Q: How does a nanobody grip a site where a few hydrophobic side chains lie among charged and polar ones, spread over helices and loops? The target is a four helix bundle protein from Flavobacteriaceae.

Target: MRRHNFKKLQIWQEAMVLIDENYLLTSKLPDYEKYGLRTQMNRCSVSIASNISEGSSKGTDRHFLKYLDDSLGSAFEWETQLNVCHRQNFIEEELFLKLEDQVKKVQCKISNFMDSLDPDK

Starting nanobody: QVQLVESGGGLVQPGGRLRLSCAASGFTSSIDTMQWYRQSPGTERELVAAIEIEGGKTDYGDSVKGRFTISRDNAKTTVYLEMNSLKPEDTATYYCSALTDTGFYWGRGTQVTVSS

Structure prediction before any mutation:
Amino acid sequence: MRRHNFKKLQIWQEAMVLIDENYLLTSKLPDYEKYGLRTQMNRCSVSIASNISEGSSKGTDRHFLKYLDDSLGSAFEWETQLNVCHRQNFIEEELFLKLEDQVKKVQCKISNFMDSLDPDK
Amino acid sequence: QVQLVESGGGLVQPGGRLRLSCAASGFTSSIDTMQWYRQSPGTERELVAAIEIEGGKTDYGDSVKGRFTISRDNAKTTVYLEMNSLKPEDTATYYCSALTDTGFYWGRGTQVTVSS
């Protein structure tokens, strides 16, 4: 079984930081979102990191890339959910801009990591 | 800057041996693993062998187990691939790779040709 030390990867570390920020944000959502945005965003943010770690366990680079692509998709999904929070006035403007910048950086780093794994690009 | 330089490739007869070397330099982050990949024209690169730099744990592709050995020097800046009992199907370009906290880095490759 092939195992990368996923905890040393910047993409995993930064996804974990984003999860922390997500839980701070979602804990403050209105109670009527308890089973809506709160639940969905919590699961989505965790998926960014969990797909990186699961992909790191795969025996082929192609399979690793597939999980990294799923992680990237979760990061885009989370950005949409963050924008919903902004449009509903659940989040202050300054925090929204910070988190949107942060998730975009995570997206870029995942994409760059995927490119490094495929040397033909 | 960052460099991975392979050497030791060449032409060898079936049953022969080669030793490949890959020297790493210019890395600002610590290298977690180094590995050898190989690729024949028209195929995808395949993992041949990998070594965790700090712990020394190794892993091998099924087609080379028992014939190839990966190792590293004491300074942990060079990795080697000892290739024994070479077969024509081992003919490929062999690439060195290193994984750091930001991603994978690749050497330019060295050609190994096994032919009678």
């Amino acid at each position: 079984m092939r195992r990368h030390n996923f905890k040393k990867l910047q993409i995993w570390q930064e996804a974990m930081v984003l999860i922390d920020e997500n839980y701070l944000l979602t804990s403050k959502l209105p109670d009527y979102e308890k089973y809506g945005l709160r639940t969905q965003m919590n699961r989505c943010s965790v998926s960014i990191a969990s797909n990186i770690s699961e992909g790191s366990s795969k025996g082929t680079d192609r399979h690793f890339l597939k999980y990294l692509d799923d992680s990237l998709g979760s990061a885009f999904e989370w950005e949409t959910q963050l924008n919903v929070c902004h449009r509903q006035n659940f989040i202050e403007e300054e925090l929204f801009l910070k988190l949107e910048d942060q998730v975009k950086k995570v997206q870029c780093k995942i994409s760059n990591f995927m490119d490094s794994l495929d040397p033909d690009k | 800057q960052v460099q991975l330089v392979e050497s030791g490739g060449g032409l060898v007869q079936p049953g022969g041996r080669l030793r490949l070397s890959c020297a790493a330099s210019g890395f600002t982050s610590s290298i977690d693993t180094m590995q050898w990949y190989r690729q024949s024209p028209g195929t995808e690169r395949e993992l041949v062998a990998a070594i965790e730099i700090e712990g020394g744990k190794t892993d091998y592709g099924d087609s080379v187990k028992g014939r190839f050995t990966i190792s590293r020097d004491n300074a942990k800046t060079t990795v080697y691939l000892e290739m024994n009992s070479l077969k024509p199907e081992d003919t490929a370009t062999y690439y060195c790779s290193a994984l750091t906290d930001t991603g994978f880095y690749w050497g330019r490759g060295t050609q190994v040709t096994v032919s009678s």

A: It has to cover the greasy surface while leaving polar groups with partners or access to water. All structures and binding outcomes here are computed rather than measured. Numbering runs sequentially along each chain, not by an antibody scheme.

Q: What comes of the first trial, Ala50Pro in CDR2 with Gly103Gln in CDR3?

A: Predicted binding is improved, and this design becomes the reference, the best so far and the base for further edits. Pro50 grazes target Met1, whereas alanine has no steady partner. Gly103 only skims target Phe113 and Ser116, while glutamine rests against Ser116. The added packing may outweigh binder Trp106 leaving target Pro119, but neither edit can be credited alone.

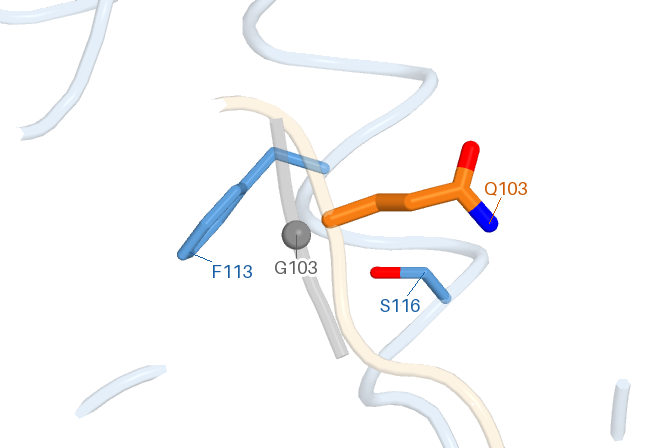
Gly103Gln beside target Phe113 and Ser116, with the old side chain gray, the new one orange and target residues blue. In every panel, a dashed line is a polar contact in that particular model; a bond that most other predictions lack is treated as absent in the text.

Q: And Asp32Ser in CDR1 with Asp59Ser in CDR2?

A: The pair underperforms in silico. Position 32 trades a salt bridge with target Lys8 for a faint touch, while 59 stays against target Met1. The binder's framework Arg45 also loses two links, a salt bridge to target Asp61 and a hydrogen bond to the target's Leu117 backbone. The cost may come from losing contacts without replacing them.

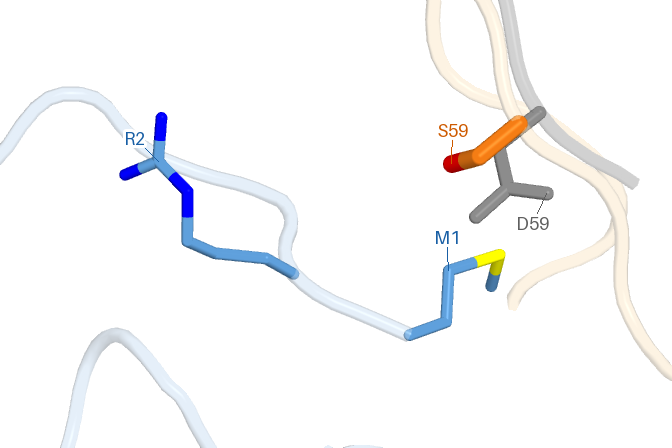
Asp59Ser with target Met1 and Arg2.

Q: What about Thr102Trp and Gln103Thr, both in CDR3?

A: The modelled interface deteriorates sharply. Trp102 lies against target Gln10 as threonine does, and Thr103 replaces packing on target Ser116 with a hydrogen bond. Binder Arg45 exchanges its links for a salt bridge to target Asp120, and binder Lys57 nears the like-charged target Arg2. These shifts do not clearly explain so large a drop.

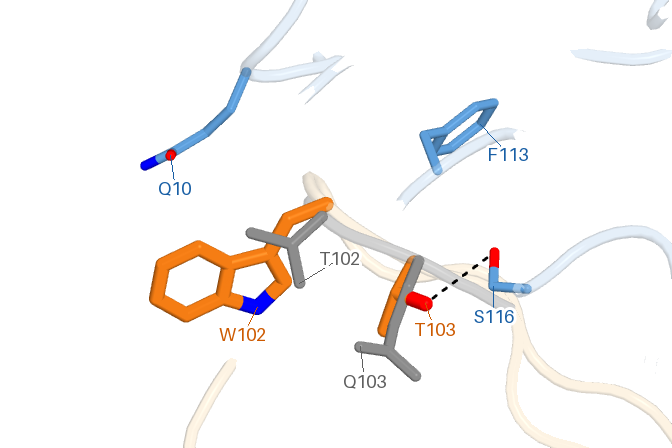
Thr102Trp and Gln103Thr with target Gln10, Phe113 and Ser116.

Q: How do Thr33Tyr in CDR1 and Asp101Val in CDR3 fare?

A: Predicted binding is greatly reduced. Tyr33 reaches target His4, where threonine has no steady contact. Val101 keeps the backbone-to-backbone hydrogen bond with target Gln10 but lacks aspartate's additional hydrogen bond and packing there, and binder Arg45 loses its links. A greasy side chain may suit this polar spot poorly, though Tyr33 could share the blame.

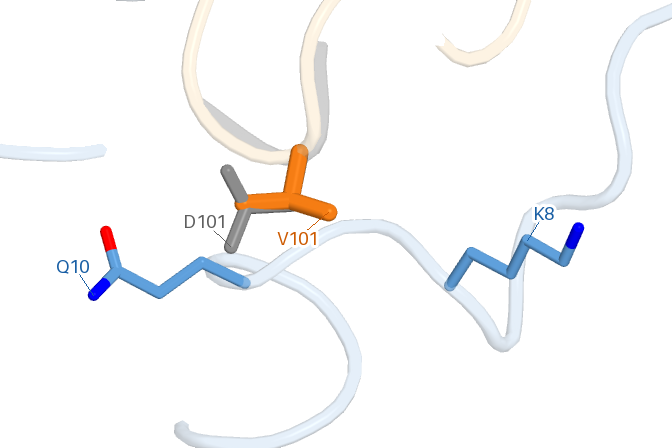
Asp101Val with target Lys8 and Gln10.

Q: What happens with Thr100Pro and Phe104Asp in CDR3?

A: They are predicted to be strongly deleterious, and no reliable bound arrangement emerges. In the reference, Thr100 brushes target Leu9, while Phe104 nestles against target His4, Phe113, Ser116 and Leu117 and hydrogen-bonds to Ser116 through its backbone. Burying a charge there is probably costly, and proline may also distort the loop.

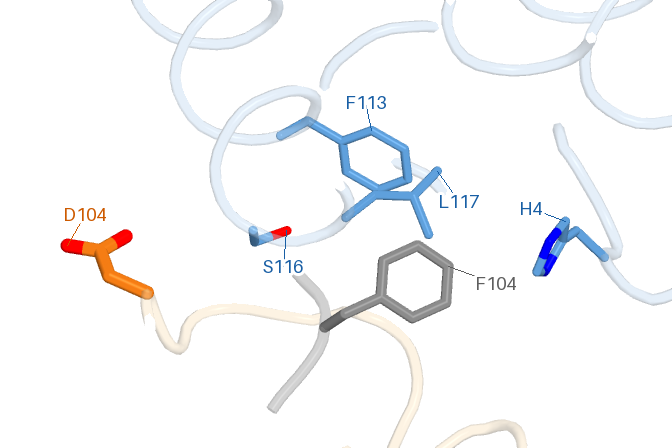
Phe104Asp laid onto the reference pose, with target His4, Phe113, Ser116 and Leu117.

Q: And if Phe104Asp comes with Asp32Leu instead?

A: This also underperforms by a wide margin, with no dependable placement on the target. The edits remove both the charge that pairs with target Lys8 and the ring at 104. The shared Phe104Asp is the natural suspect, although it is never tried alone.

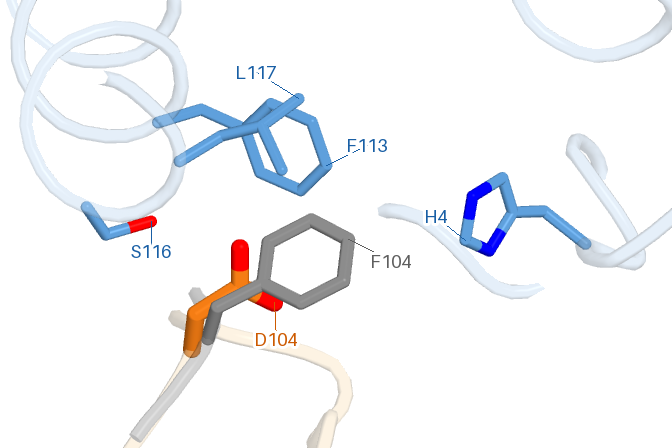
Phe104Asp superposed on the reference pose, near target His4, Phe113, Ser116 and Leu117.

Q: What do Asp59Tyr and Phe104Ser do?

A: They are predicted to diminish binding greatly. Tyr59 still lies against target Met1. Ser104 keeps the backbone hydrogen bond and packing with target Ser116 but loses His4, Phe113 and Leu117, and binder Arg45's links disappear. Serine seems too small to cover the hydrophobic patch.

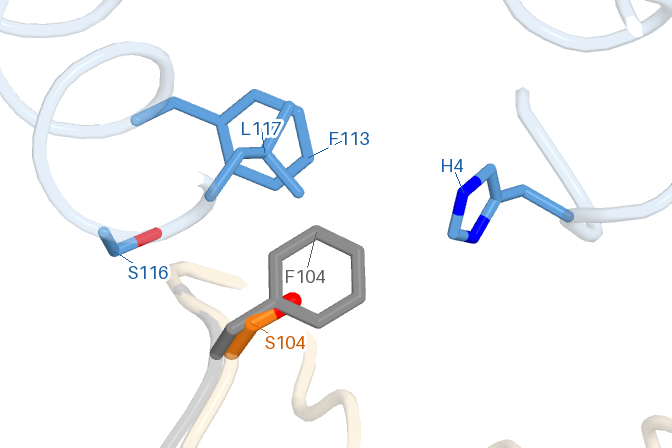
Phe104Ser with target His4, Phe113, Ser116 and Leu117.

Q: How about Asp59Glu with Thr100Arg?

A: Predicted binding is much reduced, and the complex is too uncertain to read new contacts from. In the reference, Asp59 rests on target Met1 and Thr100 just reaches target Leu9. A long, charged arginine may fit badly beside that leucine, but this is conjecture.

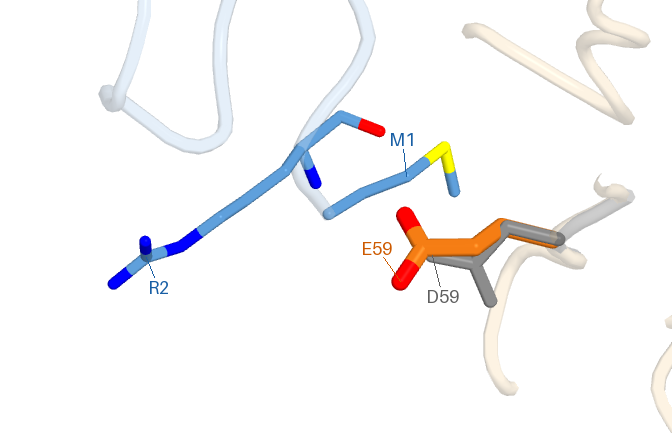
Asp59Glu laid onto the reference pose, with target Met1 and Arg2.

Q: And Thr33Ser with Phe104Glu?

A: The variant heavily underperforms in silico and finds no convincing binding geometry. Thr33 has no steady target contact to lose, so the likelier cause is a carboxylate replacing the ring against target Phe113 and Leu117.

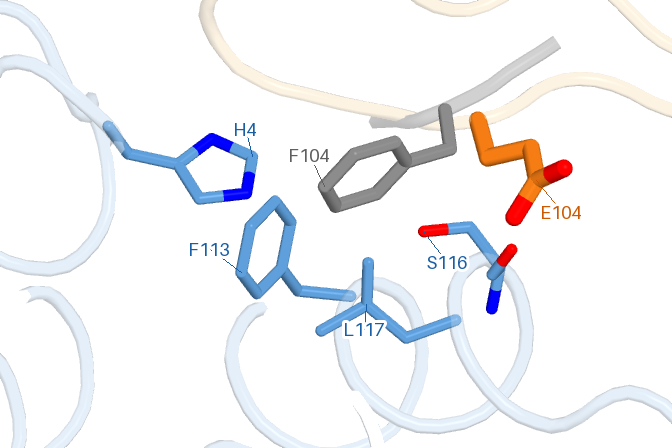
Phe104Glu with target His4, Phe113, Ser116 and Leu117.

Q: What follows from Leu99His and Asp101Gln in CDR3?

A: The modelled interface deteriorates severely. Leu99 packs against target Leu9 and Phe113, whereas histidine merely grazes target His4. Gln101 retains only the backbone bond to target Gln10. Lost hydrophobic packing is a plausible cause, though the longer side chain at 101 may contribute.

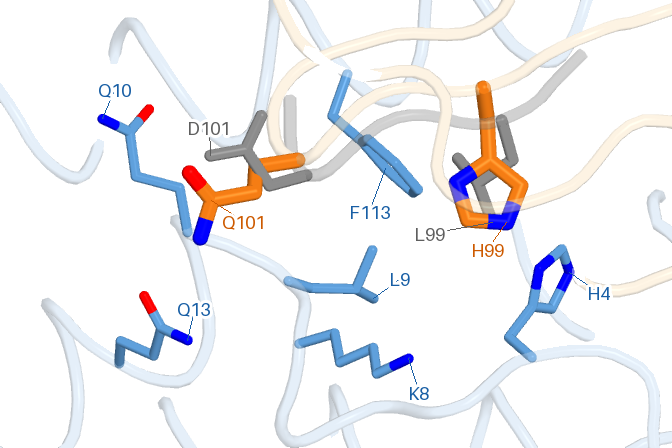
Leu99His and Asp101Gln with target His4, Leu9, Gln10 and Phe113.

Q: What about Asp101Asn with Phe104Glu?

A: The combination is predicted to be highly deleterious, leaving no trustworthy pose. Asparagine preserves aspartate's shape, but whether it still meets target Gln10 is unknown. The result again fits an acid at 104 being unwelcome on the hydrophobic patch.

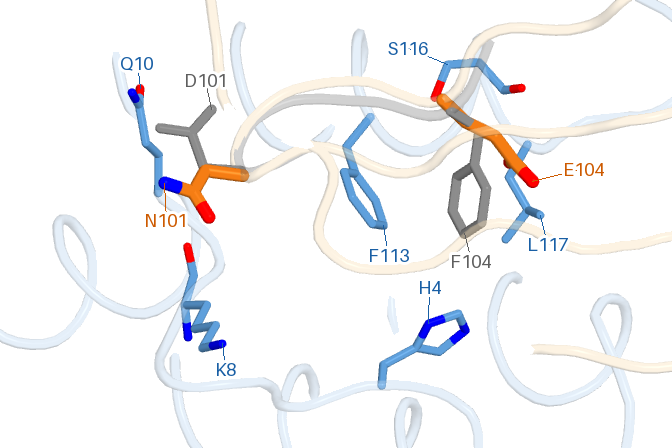
Asp101Asn and Phe104Glu laid onto the reference pose, with target Gln10, Phe113 and Leu117.

Q: How do Asp32Met and Asp59Gln compare with the reference?

A: Predicted binding is essentially unchanged, so the reference stays. Met32 gives up the salt bridge but lies along target Asn5, Lys8 and Leu9. Gln59 swaps packing on target Met1 for a hydrogen bond to its backbone. Binder Arg45 loses its links here too, so they and the Lys8 salt bridge appear replaceable.

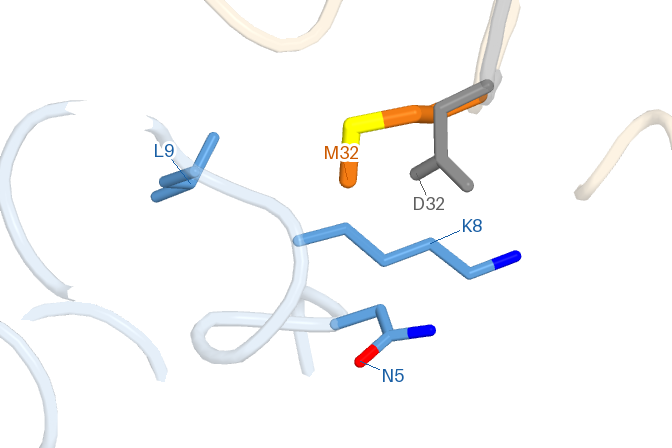
Asp32Met with target Asn5, Lys8 and Leu9.

Q: And Asp101Val with Phe104Leu?

A: Together they are predicted to diminish binding sharply. Val101 holds target Gln10 by the backbone alone. Leu104 keeps its backbone bond and still meets target Phe113 and Leu117, but no longer packs against His4 or Ser116. Hydrophobicity may not suffice at 104, although the valine clouds that reading.

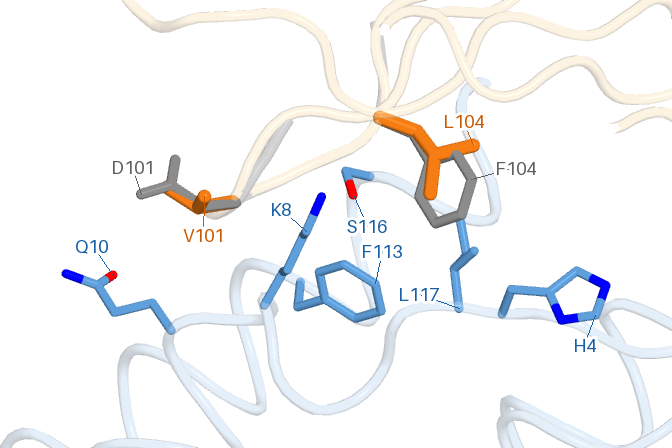
Asp101Val and Phe104Leu with target His4, Gln10, Phe113, Ser116 and Leu117.

Q: What is the result of Pro50Leu with Phe104Ile?

A: The modelled interface deteriorates greatly. Leu50 touches target Met1 more fully than proline does, while Ile104 keeps target Ser116 and Leu117 but loses His4 and Phe113. A branched chain is probably a poor substitute for a flat ring here.

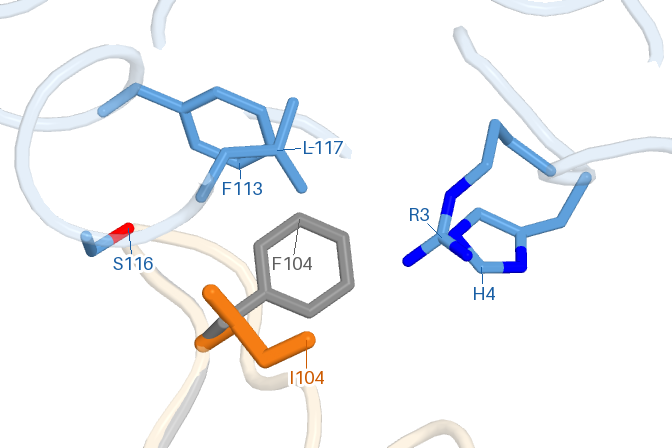
Phe104Ile with target His4, Phe113, Ser116 and Leu117.

Q: How about Asp59Asn with Asp101Phe?

A: This design falls far short, underperforming the reference in silico. Asn59 stays against target Met1. Phe101 keeps the backbone bond and packs against target Leu9 and Gln10, but lacks aspartate's extra hydrogen bond. Added packing does not rescue the pair, perhaps because bulk at 101 strains the loop.

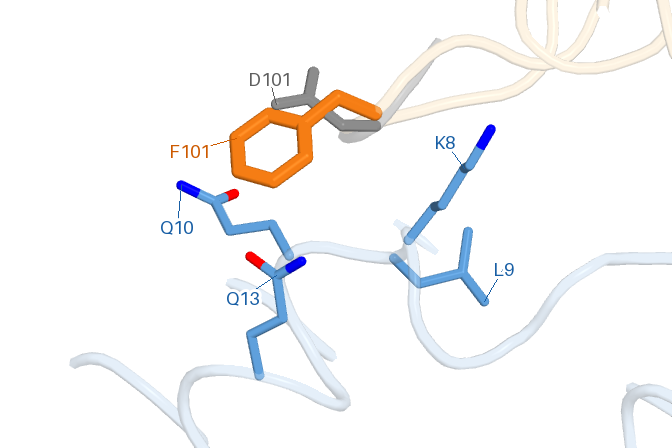
Asp101Phe with target Lys8, Leu9, Gln10 and Gln13.

Q: And Asp101Leu with Phe104Leu?

A: Predicted binding is steeply reduced. Leu101 leans on target Lys8 and keeps only the backbone bond to Gln10. Leu104 retains target Ser116 and Leu117 but misses His4 and Phe113. Either greasy bulk at 101 or the missing ring could be responsible.

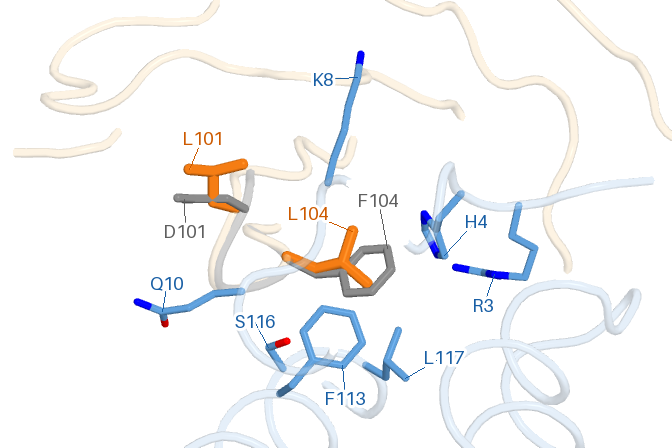
Asp101Leu and Phe104Leu with target Lys8, Gln10, Phe113, Ser116 and Leu117.

Q: What do Asp101Ser and Phe104Tyr give?

A: They are predicted to boost binding, and this design becomes the reference. Tyr104 keeps the backbone bond and the packing on target Phe113, Ser116 and Leu117, trading His4 for Phe64. Ser101 makes only the backbone bond to target Gln10, so aspartate's extra contacts are dispensable here. Binder Asp32 goes from salt bridge to packing with target Lys8, and binder Gln103 leaves target Ser116. Binder Pro50 gains target Arg3, while binder Lys57 nears target Arg2. The extended aromatic side chain may drive the gain, with a small serine easily accommodated, but neither edit is isolated.

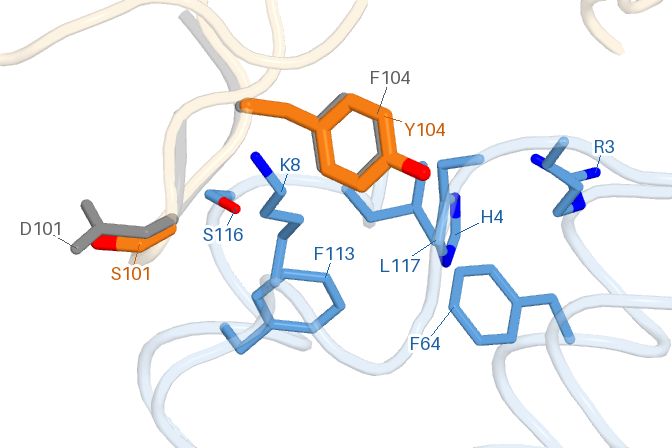
Asp101Ser and Phe104Tyr with target Gln10, Phe64, Phe113, Ser116 and Leu117.

Q: Which design is best overall?

A: The one carrying Ala50Pro, Asp101Ser, Gly103Gln and Phe104Tyr. It far outperforms the start in silico, with a confidently modelled interface.

Its sequence: QVQLVESGGGLVQPGGRLRLSCAASGFTSSIDTMQWYRQSPGTERELVAPIEIEGGKTDYGDSVKGRFTISRDNAKTTVYLEMNSLKPEDTATYYCSALTSTQYYWGRGTQVTVSS

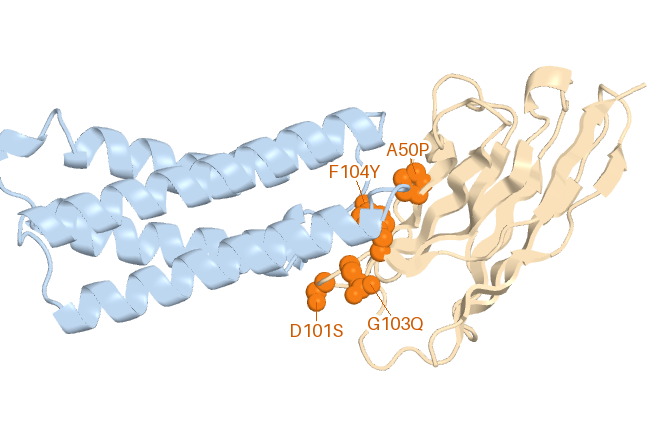
The whole final complex, with the target pale blue, the binder pale orange and side chains that differ from the start as orange spheres.

Q: So what does this target want from a binder?

A: The predictions favor an interface centred on CDR3. That means an aromatic ring at 104, tyrosine in the best design, against target Phe64, Phe113, Ser116 and Leu117, and leucine at 99 against target His4, Leu9 and Phe113. At 101 they favor a small polar residue, serine or aspartate, whose backbone pairs with target Gln10.

Around this core, the unedited framework residues Tyr37, Glu44, Arg45 and Trp106 meet target Asp61, Arg62, Pro119 and Ser116 respectively, and binder Pro50 lies against the target's N-terminus. Positions 32 and 59 seem to tolerate change when new contacts replace the old.

The predictions disfavor acidic, small or aliphatic residues at 104, greasy or long ones at 101, and the variants with His99, Pro100, Arg100 or Trp102 with Thr103. Because every trial pairs two edits, each single-position preference remains an inference.